# Antibody substitutions against a sigma-70 region 4 protein

The target was an RNA polymerase sigma-70 region 4 domain-containing protein from Candidatus Blackburnbacteria, possibly a single domain of it. The site, bound by an antibody Fv, was a mostly helical surface mixing acidic, polar and nonpolar side chains.

Target: MNQVDLAALTIYHDLITTLRERGYTEAESAEIFANLTAQAEMEVVEELISKLTDEQLAKLRDLPENATGEEIASHMGIDGEEVDSVRAQKVTQLLSELAPVIDAGDDQTV

Starting design: VH: EVQLVESGGGLVKPGGSLKLSCAASGFTFSRYSMSWVRQTPEKRLEWVAMITYDGSEKYYPDSVKGRFTISRDNAKNTLYLQMSSLRSEDTAMYYCARAELLYKLGYWGQGTLVTVSA VL: DIQMTQSPASQSASLGESVTITCLASQTINSQLAWYQQKPGKSPQLLIYAASTLADGVPSRFSGSGSGTKFSFKISSLQAEDFVSYYCQQLSSYPFTFGGGTKLEIK

A model of the two together, with the target as the first chain:
């Protein structure tokens, strides 16, 4: 596991820890985590595609429509560390959008 | 509104000890990690400790590890910093702060001054 | 430890101008950077987190950008109350280090 993979894992660990701190249930936390990771992967794929030349875009026909960011990067010869760095940045930005809600806590349940 | 009020600062000789307190109000204290940050006379900011919401994990930079202990009492809504083996370079204004998602410090107290001098 | 190099240490500017402050990280911090404002005699206040997200209630003349190792903080159309000190902080890994600060002075 490289440093980029460790950074992404640390970010996810911090999210789960924070959700527990704020009193989210395990089910609520799992749903938030699942939605975040799905959205992050979509944004990674979009970012990688945006960097392609027209020739490279034409070559994507060899990949399935649901190709992951890792599969796209492998097809293009992009370094796995670059993919993991992009993922960490996308996750950070998505969390910044959630922070006002998560940091306000959930005192309404009491 | 979130309020954090530090106390317990003062003048202490090198090698001495001091315990700082931070009284929290306006939020559910037991749901947030907390930090101590200090500001030196040269105006440099230094993070000095963090404690998780339940007190189960504590983190320190090497400069204070073994000398400072962060703790909390969730029943009293109070954060503590026990300082020992104090040195002149520990002279600073000590702030408590609420740690939020992405570790950002969204709320700070007004600080308590610690002066370490012979 | 991640070293944060903040520049300039001080900056003079006039009302209505724009200024940019830079923080360089000794290794990637993946946009995990916050900016704080500190008025004389007061504690720091959070302005920006995640490199570019404004905290609640922060005027839009403040902005942040950057990722990886190089980050910029900009104040557009400087107001009198903006001539104070600013600090960056990396929040990627312990210990969460601050930049050395920038004092913004009127003139």
């Amino acid at each position: 596991m490289n440093q980029v993979d460790l950074a992404a894992l640390t970010i996810y660990h911090d999210l789960i820890t924070t959700l527990r701190e704020r009193g989210y249930t395990e089910a609520e936390s799992a749903e938030i985590f699942a939605n975040l990771t799905a959205q992050a992967e979509m944004e990674v794929v979009e970012e990688l595609i945006s960097k392609l030349t027209d020739e490279q875009l034409a070559k994507l026909r060899d990949l399935p429509e649901n190709a992951t960011g890792e599969e796209i990067a492998s097809h293009m010869g992009i370094d796995g560390e670059e993919v993991d760095s992009v993922r960490a940045q996308k996750v950070t930005q998505l969390l910044s959008e959630l922070a006002p809600v998560i940091d306000a806590g959930d005192d309404q349940t009491v | 509104e979130v309020q954090l009020v530090e106390s317990g600062g003062g003048l202490v000789k090198p090698g001495g000890s001091l315990k700082l307190s931070c009284a929290a109000s306006g939020f559910t204290f037991s749901r947030y990690s907390m930090s101590w940050v200090r500001q030196t006379p040269e105006k440099r900011l230094e993070w000095v400790a963090m404690i998780t919401y339940d007190g189960s994990e504590k983190y320190y930079p090497d400069s204070v590890k073994g000398r400072f202990t962060i703790s909390r009492d969730n029943a009293k809504n109070t954060l503590y910093l026990q300082m020992s083996s104090l040195r002149s370079e520990d002279t600073a204004m000590y702030y408590c702060a609420r740690a939020e998602l992405l570790y950002k410090l969204g709320y700070w107290g007004q600080g308590t001054l610690v002066t370490v001098s012979a | 430890d991640i070293q944060m190099t903040q520049s300039p240490a001080s900056q003079s500017a006039s009302l209505g101008e724009s200024v940019t402050i830079t923080c360089l990280a000794s290794q990637t911090i993946n946009s995990q950077l916050a900016w704080y404002q500190q008025k004389p005699g007061k504690s720091p206040q959070l302005l920006i987190y995640a490199a570019s997200t404004l905290a609640d209630g922060v005027p839009s003349r403040f902005s942040g950008s950057g990722s990886g190792t190089k980050f910029s903080f900009k104040i557009s159309s400087l107001q009198a109350e903006d001539f104070v000190s600013y600090y960056c902080q990396q929040l990627s890994s312990y210990p969460f280090t601050f930049g050395g600060g920038t004092k913004l002075e009127i003139k």

Structures and effects on binding were all computed, and none was measured. Numbering runs sequentially along each chain. Antibody residues are marked heavy or light, and unmarked residues belong to the target.

Initially, the heavy CDR-H1 and CDR-H2 loops met E21 and R22, while CDR-H3 reached D14, T18 and the stretch from L95 to D103. The light chain lay mainly along A88 to A99. Each candidate was built on, and compared with, the best so far, called the working design.

## 1. Heavy Y32F/light S31I

Heavy Y32F/light S31I was predicted to stabilize the complex and became the working design. In CDR-H1, heavy F32 still rested against R22 but lacked the hydroxyl that had bonded to the D103 backbone. In CDR-L1, light S31 had only grazed Q89, T92 and Q93, whereas isoleucine packed against them.

Nearby, light N30 gained hydrogen bonds to the S85 and Q89 backbone, although a few contacts elsewhere lapsed. The larger nonpolar side chain plausibly covered the helix better, but neither substitution was tested alone.

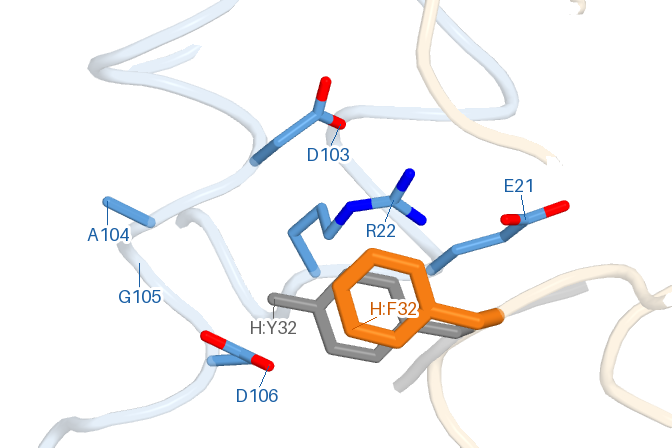
Heavy Y32F near R22 and D103, with the old side chain in gray, the new one in orange and target residues in blue. Here and below, any dashes link polar atoms that lie close in one sampled model; the discussion ignores those that don't recur across predictions.

## 2. Heavy R98N/heavy L101H/light A50G

With heavy R98N/heavy L101H/light A50G, the model predicted strong destabilization and gave no reliable pose. Heavy L101 in CDR-H3 had nestled among T18, L95, A99 and I102, a largely nonpolar patch that may suit a polar ring poorly. Heavy R98 had made no consistent target contact, and light A50 only brushed T92 and S96, though either could have supported loop shape. The set was dropped.

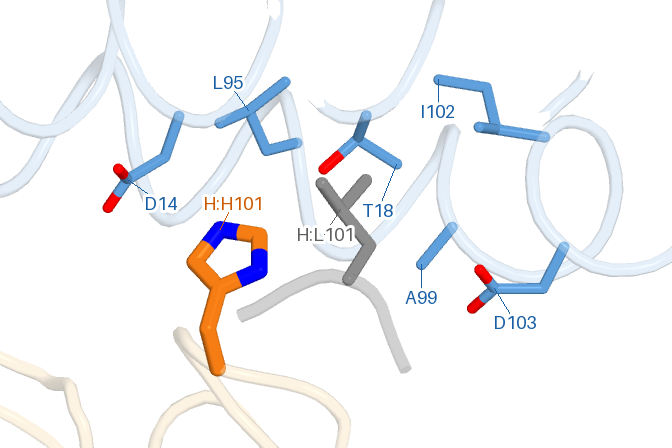
Heavy L101H overlaid on the earlier pose, near T18, L95, A99 and I102.

## 3. Heavy R31Y

Heavy R31Y was predicted to destabilize the complex, so arginine stayed. Both side chains lay against E21 and R22, and both residues bonded to R22 through their backbone. The contacts therefore did not explain the result, though losing a positive charge near acidic E21 may have mattered.

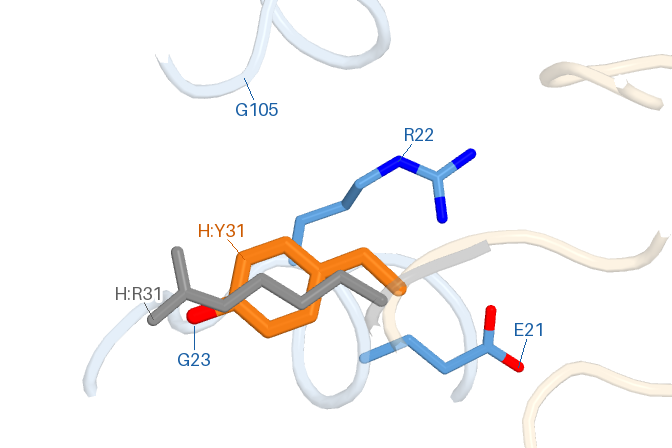
Heavy R31Y beside E21 and R22.

## 4. Light N30Y

Light N30Y stabilized the predicted complex and joined the working design. Asparagine had hydrogen-bonded to S85 and the Q89 backbone and packed against A88 and Q89. Tyrosine gave up those bonds and lay against A7, S85 and A88, while light Q32 gained packing and a hydrogen bond with T92. A broad ring over small side chains, together with a better-seated neighbor, apparently outweighed the lost polar contacts.

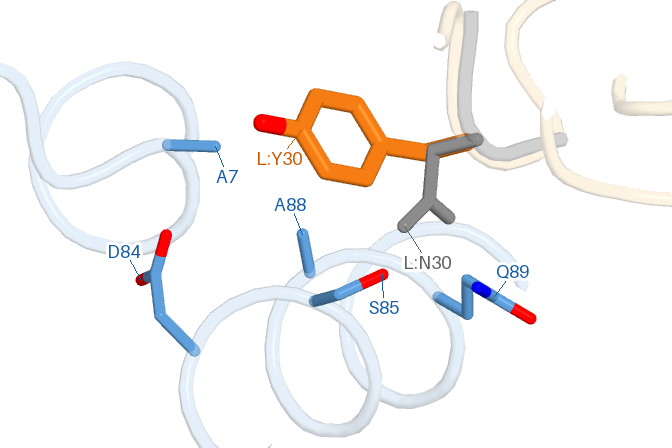
Light N30Y among A7, S85, A88 and Q89.

## 5. Light Y49M

A large predicted destabilization followed light Y49M, which was discarded. This framework tyrosine had covered S96 and A99 and hydrogen-bonded to the S96 backbone. Methionine, with neither ring nor hydroxyl, kept only the packing on S96.

Despite small gains elsewhere, heavy L102 lost S96, heavy E100 lost its packing on D103, and light Q32 lost its bond to T92. The tyrosine seemed to help seat both chains along the helix.

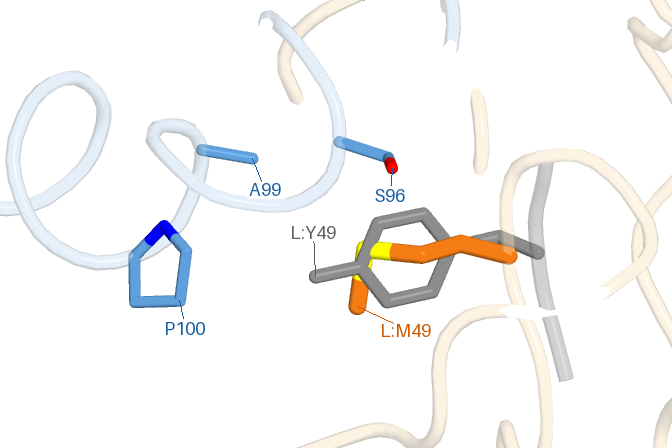
Light Y49M next to S96 and A99.

## 6. Light Y30G

Light Y30G was predicted to destabilize the complex and was not kept. Glycine offered no side chain to replace the ring on A7, S85 and A88, and it made no lasting contact. Light Q32 also let go of T92, suggesting that position 30 influenced how the rest of CDR-L1 sat.

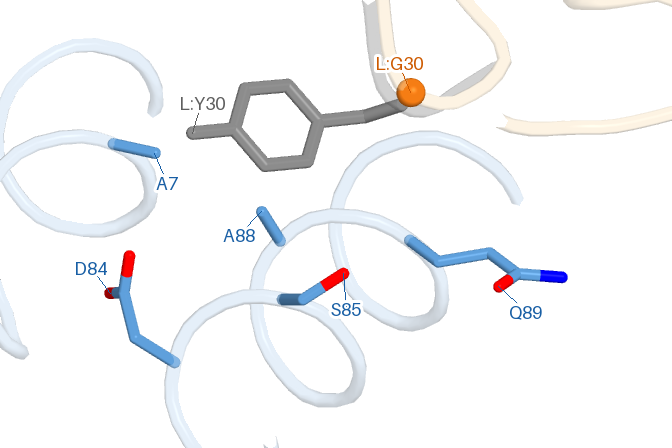
Light Y30G near A7, S85 and A88.

## 7. Heavy L102Y/light I31H

Heavy L102Y/light I31H sharply destabilized the modelled complex, leaving its pose uncertain, and was set aside. Heavy L102 had packed against T92, L95 and S96, and light I31 against Q89, T92 and Q93. Both aliphatic side chains thus pressed on the same helix. Rigid, more polar rings may have fitted poorly there, but their individual effects were unresolved.

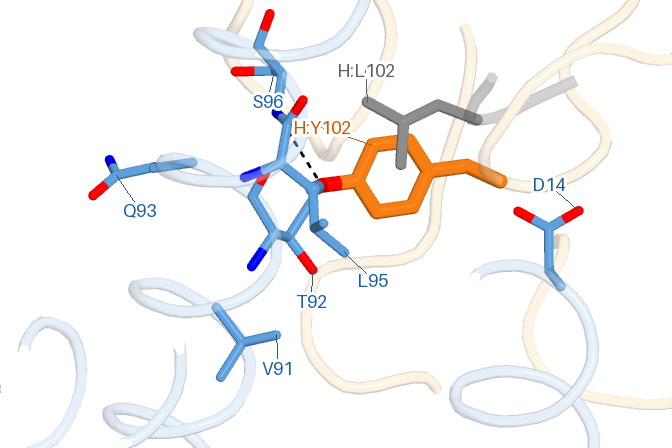
Heavy L102Y beside T92, L95 and S96.

## 8. Heavy R31N/K104Y

For heavy R31N/K104Y, the prediction was a much less stable complex with no dependable pose. Heavy R31 had lain against E21 and R22, and heavy K104 in CDR-H3 had formed a salt bridge with D103. Each substitution removed a positive charge near an acidic residue, a plausible cost on this surface. Neither was retained.

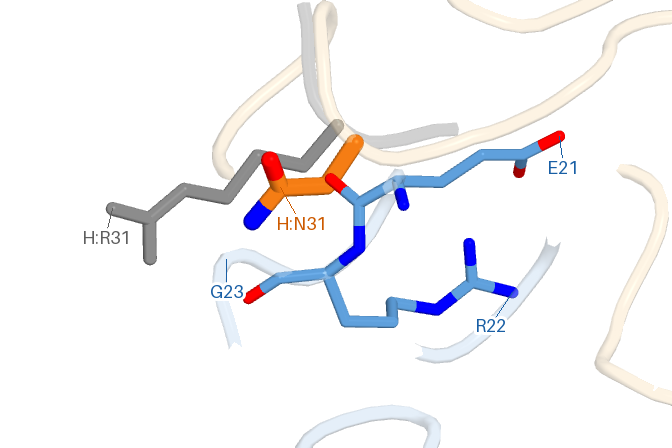
Heavy R31N overlaid on the earlier pose, near E21 and R22.

## 9. Heavy R31N/light Y30L

Heavy R31N/light Y30L was predicted to destabilize the complex greatly, and the working design stood. The shorter heavy N31 kept the backbone bond to R22 but lost the packing on E21 and R22. Light L30 touched A7, A88 and Q89 but not S85.

Light Q32 traded T92 for I11, and the hydrogen bond to D14 passed from heavy Y103 to the heavy L102 backbone. Either substitution could have driven the loss.

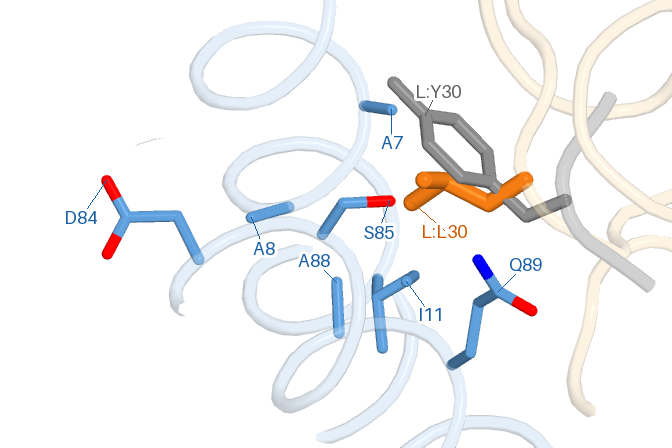
Light Y30L among A7, S85, A88 and Q89.

## 10. Heavy Y103L/light Q32S/light Y49H

The model found heavy Y103L/light Q32S/light Y49H strongly destabilizing and could not place the antibody with confidence. The original residues had hydrogen-bonded to D14, T92 and the S96 backbone, respectively. Leucine has no side-chain donor, and serine and histidine have shorter reach than the residues they replaced. Candidate 5 made light position 49 a suspect, without isolating it here. All were dropped.

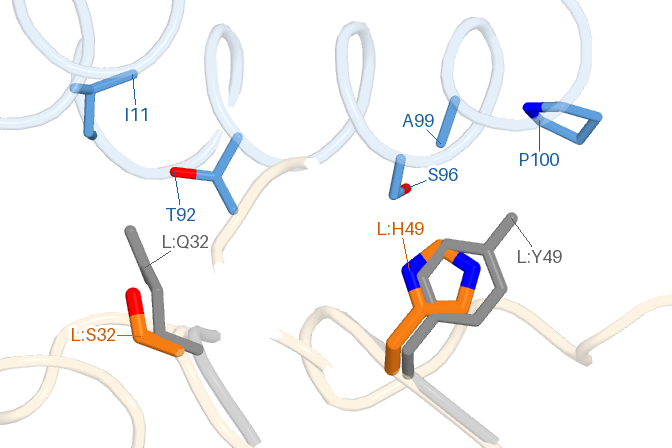
Light Y49H/Q32S near T92, S96 and A99.

## 11. Heavy F32Y/heavy E100G/light Y30G

Heavy F32Y/heavy E100G/light Y30G was rejected after a large predicted destabilization. Heavy Y32 regained its bond to the D103 backbone and packed against R22 and D106. Heavy G100 removed a negative charge close to D103, but also the packing there. Light G30 again lacked steady contact, light Q32 lost T92, and heavy L101 lost I102.

The drop exceeded that for light Y30G alone, so the heavy pair probably added a cost, perhaps through a looser CDR-H3.

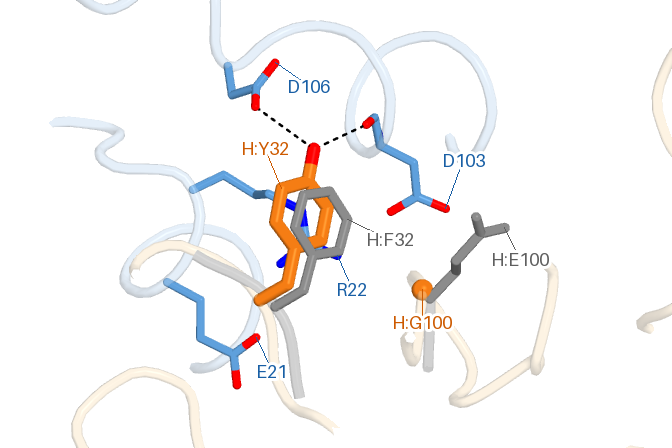
Heavy F32Y/E100G near R22, D103 and D106.

## 12. Light Y30F

Light Y30F was predicted to destabilize the complex, so tyrosine remained. Phenylalanine still covered S85 and A88 but no longer reached A7, and light Q32 again lost T92. The hydroxyl had shown no hydrogen bond to the target, so its value may have lain in extra reach or in positioning the ring.

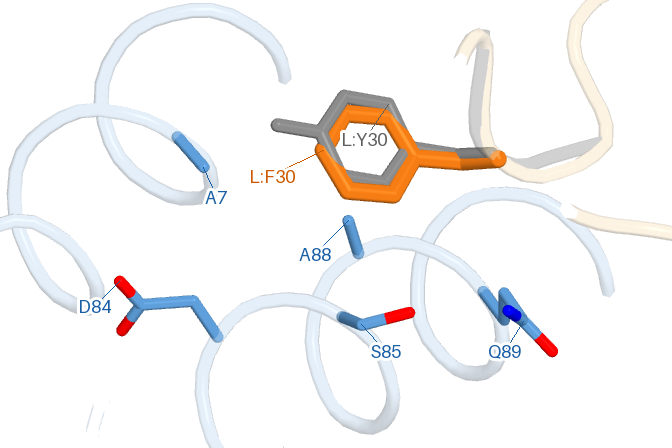
Light Y30F near A7, S85 and A88.

## 13. Heavy K104I/light T53S

Heavy K104I/light T53S left the predicted complex far less stable and without a trustworthy pose, and it was not adopted. Isoleucine could not form the salt bridge to D103. In CDR-L2, light T53 had both bonded to and packed against S96, and serine kept the hydroxyl but lacked the methyl. As in candidate 8, the lost lysine was a plausible but unisolated cause.

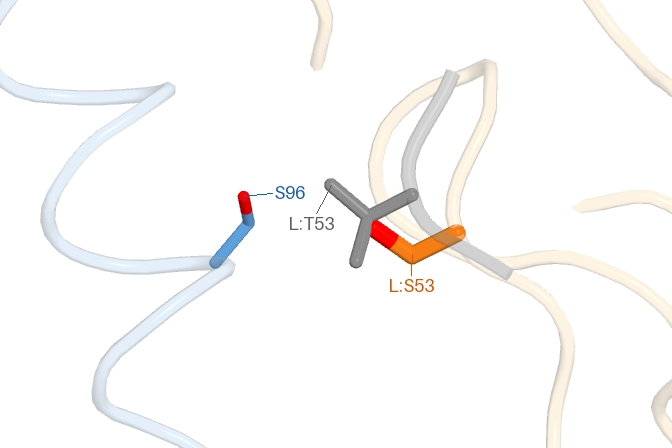
Light T53S beside S96.

## 14. Heavy A99V/L101T/Y103K

Heavy A99V/L101T/Y103K was predicted to stabilize the complex and became the working design. Heavy V99, like the alanine before it, only skimmed R22. Heavy T101 gave up leucine's packing on T18, L95 and I102, kept A99 and the backbone bond to D103, and added a side-chain hydrogen bond to D103. Heavy K103 lost tyrosine's bond and packing with D14 and remained only loosely in touch.

The new bond and an added positive charge near acidic residues may have paid for the lost packing, though no single substitution could be credited.

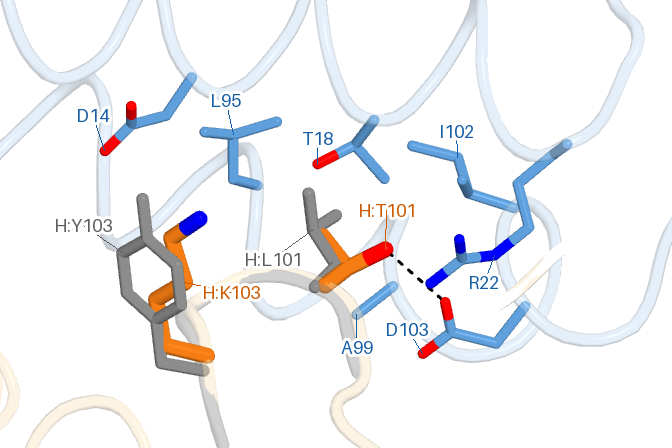
Heavy L101T/Y103K near D14, T18, A99 and D103.

## 15. Heavy L102I/light Y30N

With heavy L102I/light Y30N, the complex was predicted to be greatly destabilized, and the pair was discarded. The pose shifted. Heavy I102 held T92 and L95 but lost S96, while light N30 touched only A7. Light I31 lost Q93, and light Q32 lost T92. Asparagine had already trailed tyrosine at light position 30, and isoleucine's branching closer to the backbone may have added to the mismatch.

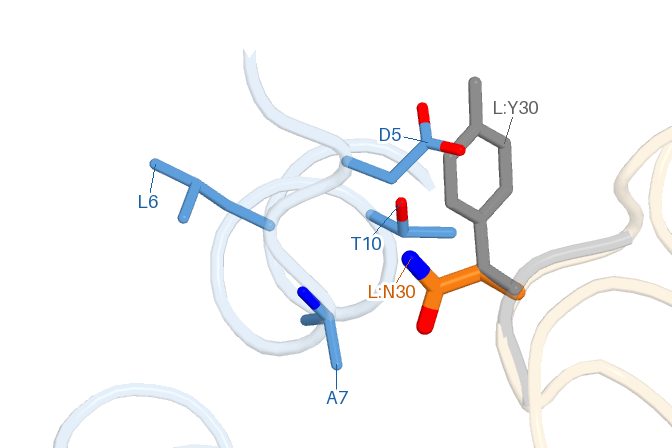
Light Y30N near L6, A7 and T10, with the previous binder overlaid on the new pose.

## The final design and what the target favors

Candidate 14 was the best overall, carrying heavy Y32F/A99V/L101T/Y103K and light N30Y/S31I. Its complex was predicted to be far more stable than the starting one, with a confidently modelled interface.

Final design: VH: EVQLVESGGGLVKPGGSLKLSCAASGFTFSRFSMSWVRQTPEKRLEWVAMITYDGSEKYYPDSVKGRFTISRDNAKNTLYLQMSSLRSEDTAMYYCARVETLKKLGYWGQGTLVTVSA VL: DIQMTQSPASQSASLGESVTITCLASQTIYIQLAWYQQKPGKSPQLLIYAASTLADGVPSRFSGSGSGTKFSFKISSLQAEDFVSYYCQQLSSYPFTFGGGTKLEIK

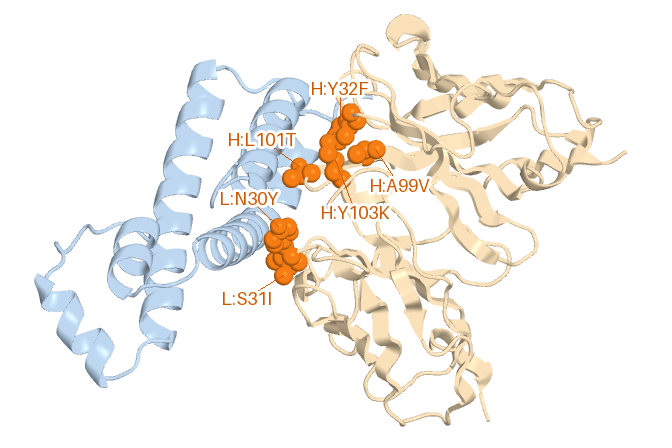
The final complex, with the target in pale blue, the binder in pale orange and side chains that differ from the start as orange spheres.

The clearest predicted preferences, from single substitutions, were for tyrosine at light 30 over A7, S85 and A88, tyrosine at light 49 against S96 and A99, and arginine at heavy 31 beside E21 and R22.

With less direct support, the predictions favored aliphatic packing from light I31 and heavy L102 along the Q89 to S96 helix, flanked by hydrogen bonds from light Q32 and light T53. At D103 they favored a positive charge from heavy K104 and a small hydroxyl side chain from heavy T101. Heavy F32 covered R22, while heavy S33 and heavy Y53, never varied, held E21.

The predictions argued against replacing either light-chain tyrosine, even with phenylalanine at position 30. They also disfavored combinations that removed positive charge near the acidic residues or put rings in place of the aliphatic side chains facing T92.